# Reading a nanobody interface, substitution by substitution

An arginine on a helix of holo-[acyl-carrier-protein] synthase, our gammaproteobacterial target, meets two nanobody aspartates at once. Around it lie more arginines, a patch of hydrophobic side chains and a short strand.

Target sequence: MIAGIGTDIASIARFKKILERRSDTFARRILTDSELSIFQSHPQQAAWLAKRFAAKEAASKALGTGIGKVSFQHLETFSDELGAPHMRFLGYALELQTERGIKAIHLSLSDEIEHALAFVVLEC

Starting nanobody: EVQLVESGGGLVQAGGSLRLSCAASGFISGILSMDWYRQAPGKQRVVVASSDKGGNTEYSNSVKGRFTISRDNAKNTVYLQMNSLKPEDTAVYYCAALDLGRTSEFVADYWGQGTQVTVSS

Folding the sequences together gives this model.
């Protein structure tokens, strides 16, 4: 059963411009400590960050909350051994997951030269 | 659109204090963070104090215990209280805001024009 669905698109060029002015300060507002470690050594920082921003926005839409009480820090992405992206909920997002009986969080990411796209499905 | 205007800079002797203000016009409660940066002559601009939407604060090691960031939501103003000032604190200080736009495609990055702080020995 589908408990929620969300999608988001983000401008990679805008993220690149912000990263040039703010460096790690911007990334730290969006990323968890684990994600930040990967970001700092990533060869395509702007695209990588834009995809994670879009993923977290899409997840917040699937929850129906937007970003607020559900923070960026509550919506952690990670990669499996094959490099596929996944998401886990922490903090308040985890509380909502438990309350709603959400069994699985499905994440798909895509990008092209100008944009990053994310799609989230919540399964209960 | 958010506009940021810094004030409160000036010349002060070492050991002295200044309070910087950053007034935001058009301020919207979507602001992700409000931060203070500084740029010393010939150096890169660096963050010195940060405040997030939840009221959490962070400081660079060079200013911890001396600088305090605070916010007055009624006036849409953020402050930087700078105590025990040192000559190495001499810089242009910038207020910066990150706003989550209502459309997820855009994260808005606002900067003020800066205010000069000069600390003489």
């Amino acid at each position: 059963m589908i408990a929620g669905i969300g999608t988001d698109i983000a401008s990679i060029a805008r993220f690149k411009k912000i990263l040039e002015r703010r460096s790690d300060t911007f990334a730290r507002r969006i990323l968890t400590d684990s994600e930040l470690s990967i970001f700092q050594s990533h060869p395509q920082q702007a695209a990588w960050l834009a995809k994670r921003f879009a993923a977290k926005e899409a997840a917040s839409k699937a929850l129906g909350t937007g970003i607020g009480k559900v923070s960026f820090q509550h919506l952690e992405t990670f990669s499996d051994e094959l490099g596929a992206p996944h998401m886990r909920f922490l903090g308040y997002a985890l509380e909502l997951q438990t309350e709603r009986g959400i069994k699985a969080i499905h994440l798909s990411l895509s990008d092209e030269i100008e944009h990053a796209l994310a799609f989230v499905v919540l399964e209960c | 659109e958010v506009q940021l205007v810094e004030s409160g800079g000036g010349l002060v002797q070492a050991g002295g204090s200044l309070r910087l203000s950053c007034a935001a016009s058009g301020f919207i409660s979507g602001i992700l963070s409000m931060d203070w940066y500084r740029q010393a002559p010939g150096k890169q601009r660096v963050v010195v104090a940060s405040s997030d939407k939840g009221g959490n604060t962070e400081y660079s090691n060079s200013v911890k215990g001396r600088f305090t960031i605070s916010r007055d939501n009624a006036k849409n103003t953020v402050y930087l209280q700078m105590n025990s000032l040192k000559p190495e604190d001499t810089a242009v200080y910038y207020c910066a805001a990150l706003d989550l736009g209502r459309t997820s495609e855009f994260v808005a990055d606002y900067w003020g024009q800066g205010t000069q702080v000069t600390v003489s020995s």

That arginine is the target's Arg22, and its binder partners are Asp35 in the CDR1 loop and Asp109 in CDR3. Numbering runs sequentially along each chain and follows no antibody scheme. All structures and binding outcomes here are computed predictions, with no assay behind them. Each mutant is compared with its parent, the best design up to that point.

## 1. V107I

Problem: Binder Val107, in CDR3, nestles among the target's Phe15, Ile18, Phe26 and Phe53. What does one more carbon do?

Solution: The calculation favors it, and this mutant becomes the parent. Ile107 keeps the same neighbors and probably fills their hydrophobic hollow more fully, although binder Ala97 loses its backbone hydrogen bond to target Arg22.

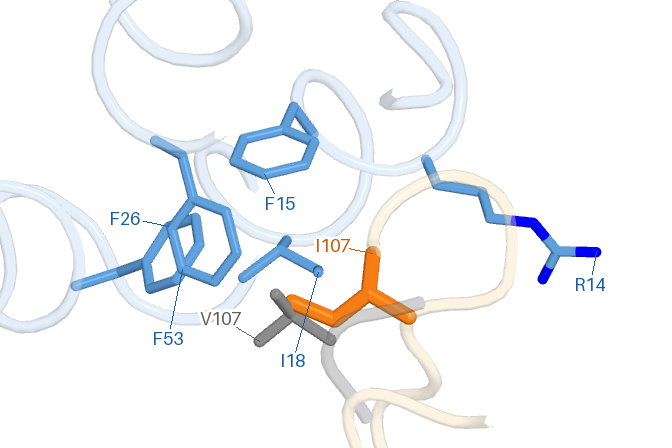
V107I, with the old side chain gray, the new one orange, and target Arg14, Phe15, Ile18, Phe26 and Phe53 blue. The close-ups each come from a single predicted structure, whose polar contacts are dashed; only those that persist from model to model count as bonds in the text.

## 2. S33G/E105Y

Problem: Ser33 in CDR1 grazes target Arg22, while Glu105 in CDR3 rests on target Ile9. What if one shrinks and the other turns aromatic?

Solution: The calculation is about indifferent, so the parent stays. Tyr105 lies against target Ala10, Ser11 and His115, hydrogen bonding to His115 and, through its backbone, Arg14. Gly33 only brushes target Arg29. The added contacts bring no net gain.

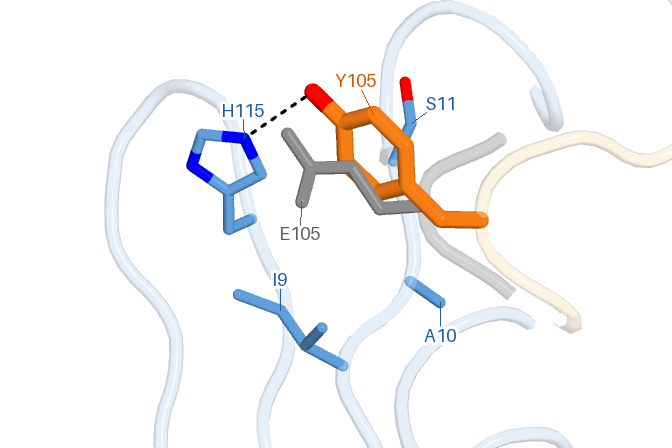
E105Y beside target Ile9, Ala10, Ser11 and His115.

## 3. F106E/D109E

Problem: In CDR3, Phe106 skims target Arg14, and Asp109 touches target Ile18 and forms a salt bridge with Arg22. How do two glutamates fare?

Solution: They are disfavored, and the nanobody cannot be placed reliably. Losing the ring or lengthening the acid could be responsible.

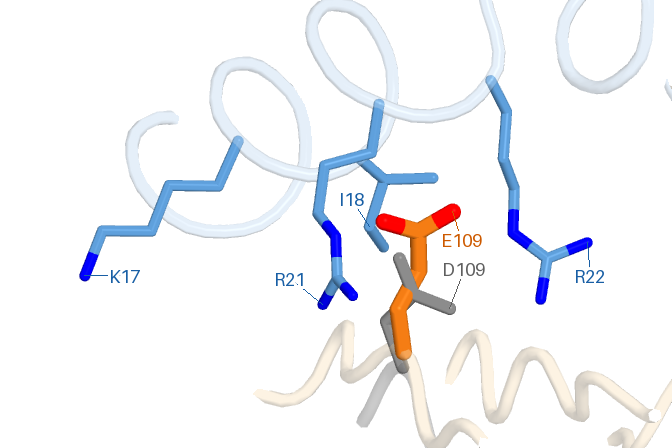
D109E laid onto the parent's pose, near target Lys17, Ile18, Arg21 and Arg22.

## 4. K53R/E105L

Problem: Lys53 in CDR2 just reaches target Ile67, and binder Glu105 sits against target Ile9. What do arginine and leucine change?

Solution: The pair is strongly favored by the calculation and is carried forward. Arg53 hydrogen bonds to the backbone of target Ile67. Leu105 contacts target Ile9 and Ser11, while its backbone bonds to Arg14 and the Ile9 backbone. Binder Ala97, Arg102 and Ser104 add backbone bonds to target Arg22, Lys61 and Asp8, respectively. CDR3 seems better seated along the strand, though neither substitution can claim sole credit.

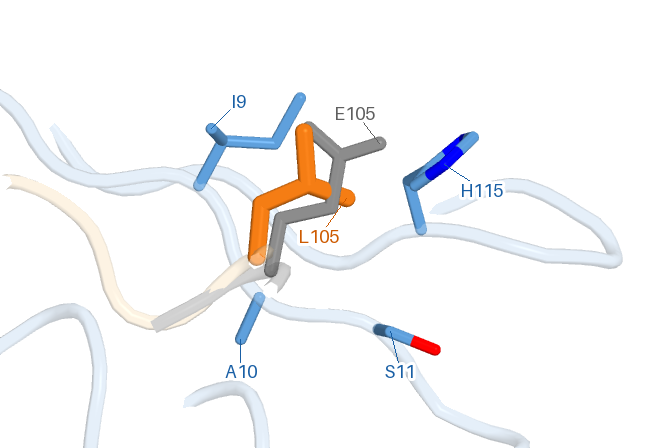
E105L with target Ile9, Ala10, Ser11 and His115.

## 5. A108G

Problem: Ala108 in CDR3 makes only glancing contact with target Arg14. Does its methyl group matter?

Solution: Removing it is disfavored. Gly108 has no lasting contact, binder Arg102 and Ser104 lose their new backbone bonds, and binder Thr103 leaves target Ile9. Glycine's flexibility may loosen the loop.

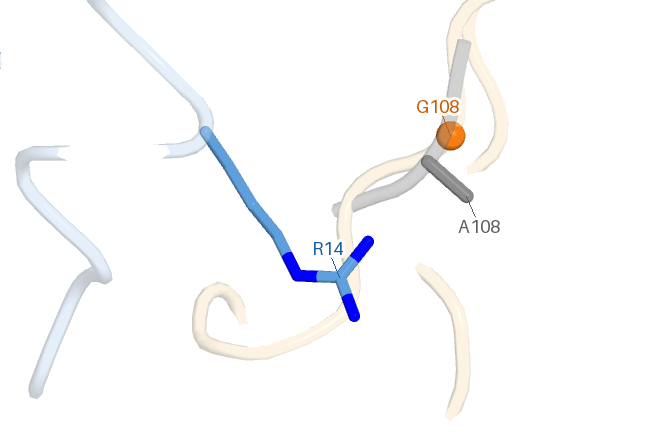
A108G next to target Arg14.

## 6. G30N/L100N

Problem: Gly30 in CDR1 has no consistent target partner, and Leu100 in CDR3 lightly touches target Phe53 and Glu57. What happens with asparagine at both?

Solution: This mutant is favored and takes over as parent. Asn100 leans on target Phe53 and hydrogen bonds to Glu57, while binder Ser104 gains a backbone pairing with target Ser11. An amide plausibly suits the neighboring acid better than a hydrocarbon does. Asn30 makes no steady contact but could contribute indirectly.

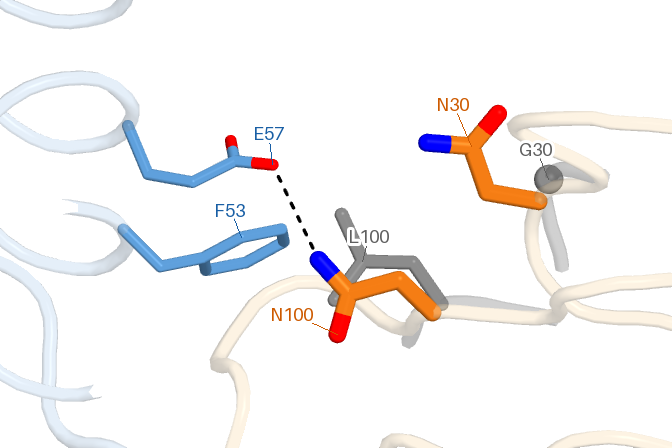
L100N and G30N, with target Phe53 and Glu57.

## 7. S33M/N100L

Problem: Binder Ser33 rests against target Arg29, and Asn100 engages target Phe53 and Glu57. How do two hydrophobic replacements compare?

Solution: The calculation disfavors them. Met33 still meets target Arg29, and Leu100 touches target Glu57 without the hydrogen bond. Binder Ser104 also loses its pairing with target Ser11. These missing polar links may explain the decline.

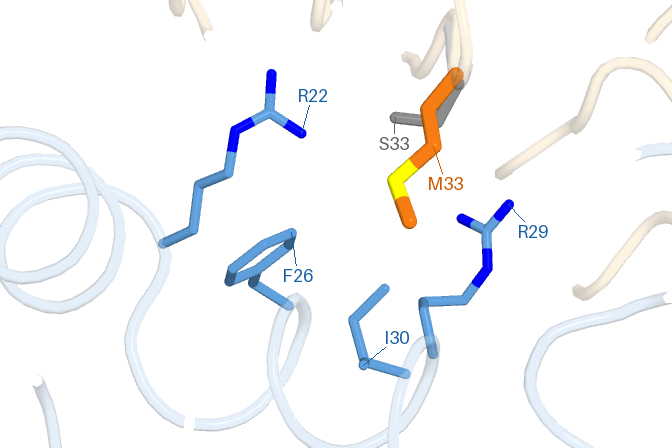
S33M among target Arg22, Phe26, Arg29 and Ile30.

## 8. D35L/S50M

Problem: Binder Asp35 forms salt bridges with target Arg22 and Arg29, while Ser50 in CDR2 grazes target Thr25 and Arg29. What if both become nonpolar?

Solution: The result is strongly disfavored, with no dependable placement on the target. Removing the countercharge for two arginines is a likely cause, though methionine's bulk may also matter.

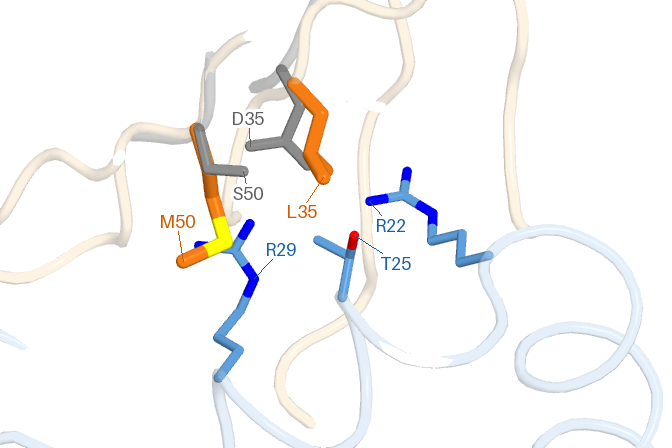
S50M and D35L laid onto the parent's pose, with target Arg22, Thr25 and Arg29.

## 9. S51I/N100L

Problem: The backbone of Ser51 in CDR2 hydrogen bonds to target Arg29, and binder Asn100 bonds to target Glu57 beside Phe53. What follows from isoleucine and leucine here?

Solution: The calculation disfavors this by a wide margin. Ile51 scarcely reaches target Arg29, and Leu100 keeps target Phe53 but forfeits the Glu57 bond. Binder Arg102 also releases target Lys61. The cost may be shared between the two loops.

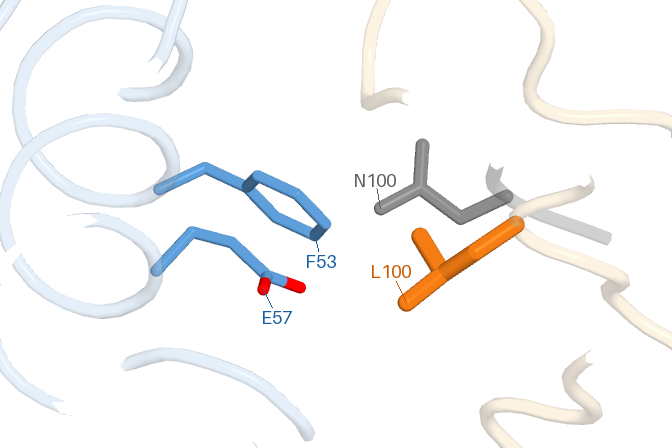
N100L beside target Phe53 and Glu57.

## 10. R53Y/S104Y

Problem: Binder Arg53 now only brushes target Ile67. Ser104 in CDR3 hydrogen bonds to the target's Asp8, pairs backbones with its Ile9 and Ser11, and touches its Ala10 and Phe53. How do two tyrosines do?

Solution: They are heavily disfavored. Neither holds a steady target contact, and binder Leu32 and Asn100 both leave target Phe53. A ring at 104 is probably too large for serine's niche, although the change at 53 may contribute.

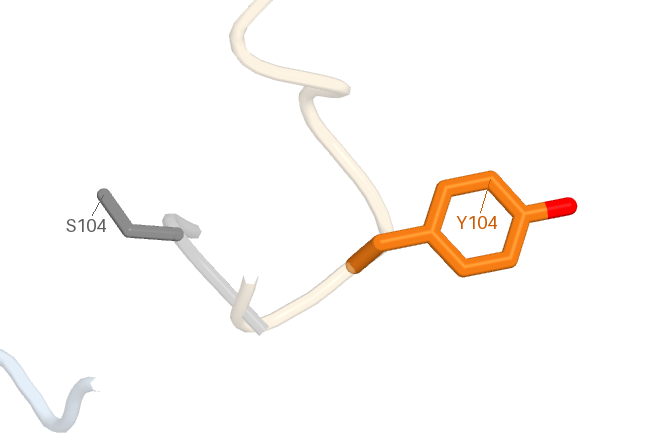
S104Y, with the parent laid onto the mutant's pose.

## 11. S50Y/S104Y

Problem: Binder Ser50 skims target Thr25 and Arg29, while Ser104 lies along the target strand. What if these two take the tyrosines?

Solution: This pair is also strongly disfavored, and no trustworthy complex emerges. The shared S104Y is the natural suspect, but it is not tested alone.

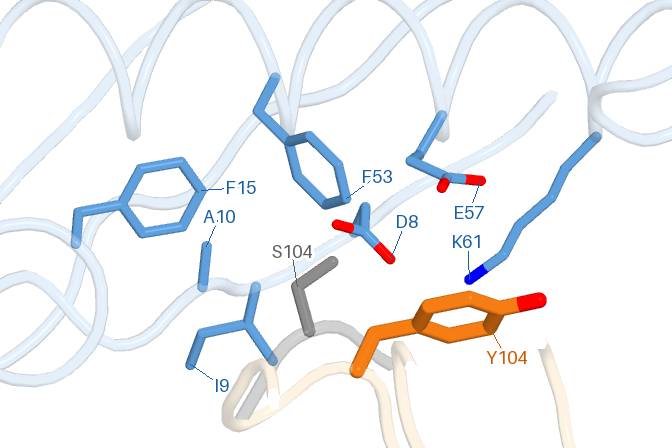
S104Y with target Asp8, Ile9, Ala10, Phe15, Phe53, Glu57 and Lys61.

## 12. R53K/D109L

Problem: Binder Arg53 grazes target Ile67, and Asp109 touches target Ile18 while forming salt bridges with Arg21 and Arg22. What do lysine and leucine offer?

Solution: The calculation strongly prefers the parent. Lys53 still grazes target Ile67, and Leu109 retains target Ile18, but both salt bridges disappear. The lost charge seems the likelier explanation.

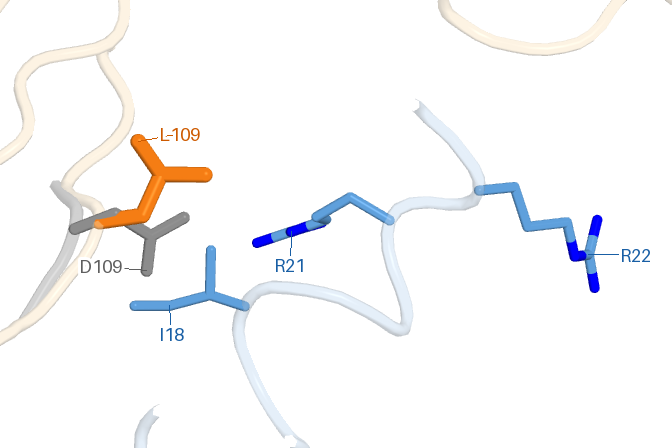
D109L near target Ile18, Arg21 and Arg22.

## 13. L105E/D109L

Problem: Binder Leu105 lies on target Ile9, and Asp109 pairs with target Arg21 and Arg22. Can leucine and an acid trade places?

Solution: The swap is sharply disfavored. Glu105 preserves the backbone bonds to target Ile9 and Arg14 but loses the packing against Ile9, and Leu109 keeps only target Ile18. Binder Asp35 also loses its bridge to target Arg22. Net charge is unchanged, which suggests that placement is what counts.

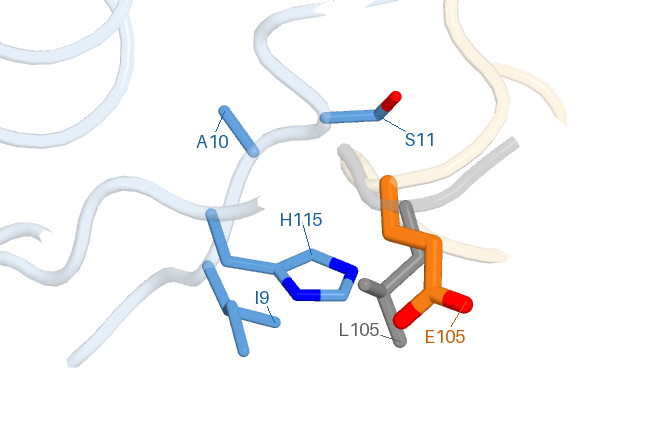
L105E alongside target Ile9, Ala10, Ser11 and His115.

## 14. F106L/D109L

Problem: Binder Phe106 brushes target Arg14, and Asp109 bridges target Arg21 and Arg22. What does leucine at both positions do?

Solution: It is strongly disfavored by the calculation. Leu106 maintains the light touch, while Leu109 rests against target Ile18 and Arg22. Packing against an arginine apparently cannot replace pairing with its charge.

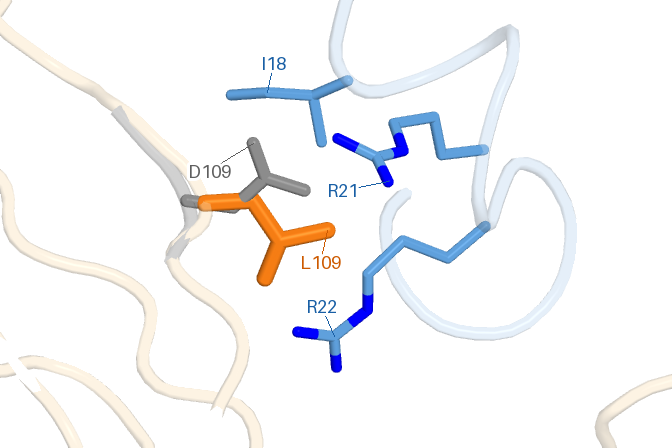
D109L with target Ile18, Arg21 and Arg22.

## 15. A108G

Problem: In the current parent, binder Ala108 lightly contacts target Arg14 and Ile18. How does glycine fare in this setting?

Solution: Once again the calculation disfavors it. Gly108 has no steady partner, even though binder Leu98 and Asp109 gain contact with target Arg22. The repeat supports the idea that alanine helps hold the loop's shape.

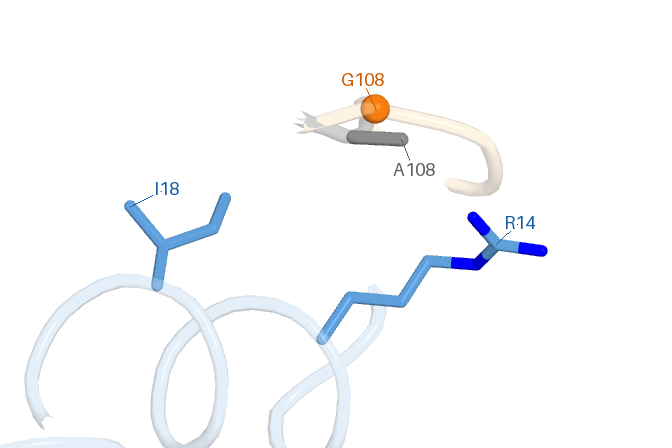
A108G beside target Arg14 and Ile18.

## 16. S33E/N100I

Problem: Binder Ser33 sits against target Arg29, and Asn100 meets target Phe53 and Glu57. What comes of an acid at 33 and isoleucine at 100?

Solution: The combination is heavily disfavored. Glu33 forms salt bridges with target Arg22 and Arg29 and a hydrogen bond with Thr25, but binder Asp35 and Ser51 lose their links to Arg29. Ile100 contacts target Phe53 and Phe72 without bonding to Glu57. The new acid may displace existing partners, or the missing amide may dominate.

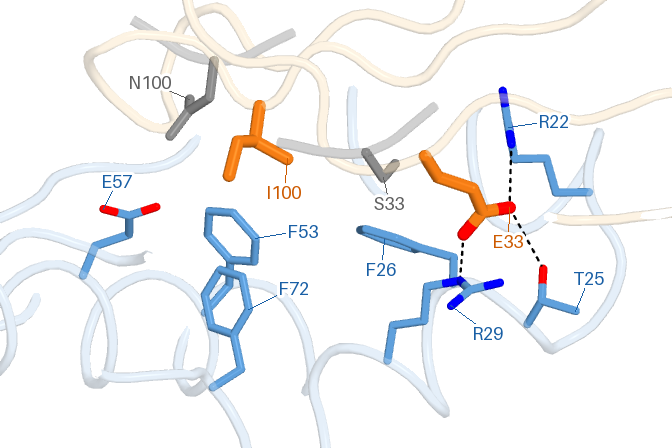
S33E and N100I with target Arg22, Thr25, Phe26, Arg29, Phe53, Glu57 and Phe72.

## What this target wants

The best design is mutant 6, which carries G30N/K53R/L100N/E105L/V107I. It is strongly favored over the start, and its interface is predicted with confidence.

Final nanobody: EVQLVESGGGLVQAGGSLRLSCAASGFISNILSMDWYRQAPGKQRVVVASSDRGGNTEYSNSVKGRFTISRDNAKNTVYLQMNSLKPEDTAVYYCAALDNGRTSLFIADYWGQGTQVTVSS

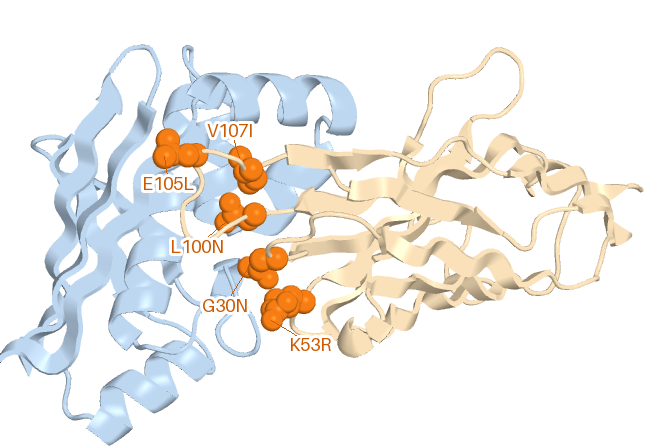
The final complex, with the target pale blue, the binder pale orange and side chains that differ from the start as orange spheres.

The predictions favor a CDR3 that pairs with the target strand through a small Ser104 and a nonpolar Leu105, and puts isoleucine at 107 against target Phe15, Ile18 and Phe53. They also favor designs with polar partners for the surrounding charges: binder Asn100 for target Glu57, binder Asp35 for target Arg22 and Arg29, and binder Asp109 for target Arg21 and Arg22.

They disfavor binders with leucine replacing either aspartate, tyrosine at 104, a hydrophobic residue at 100 or glycine at 108. Only the preferences at 107 and 108 come from single substitutions, and the others are inferred from pairs.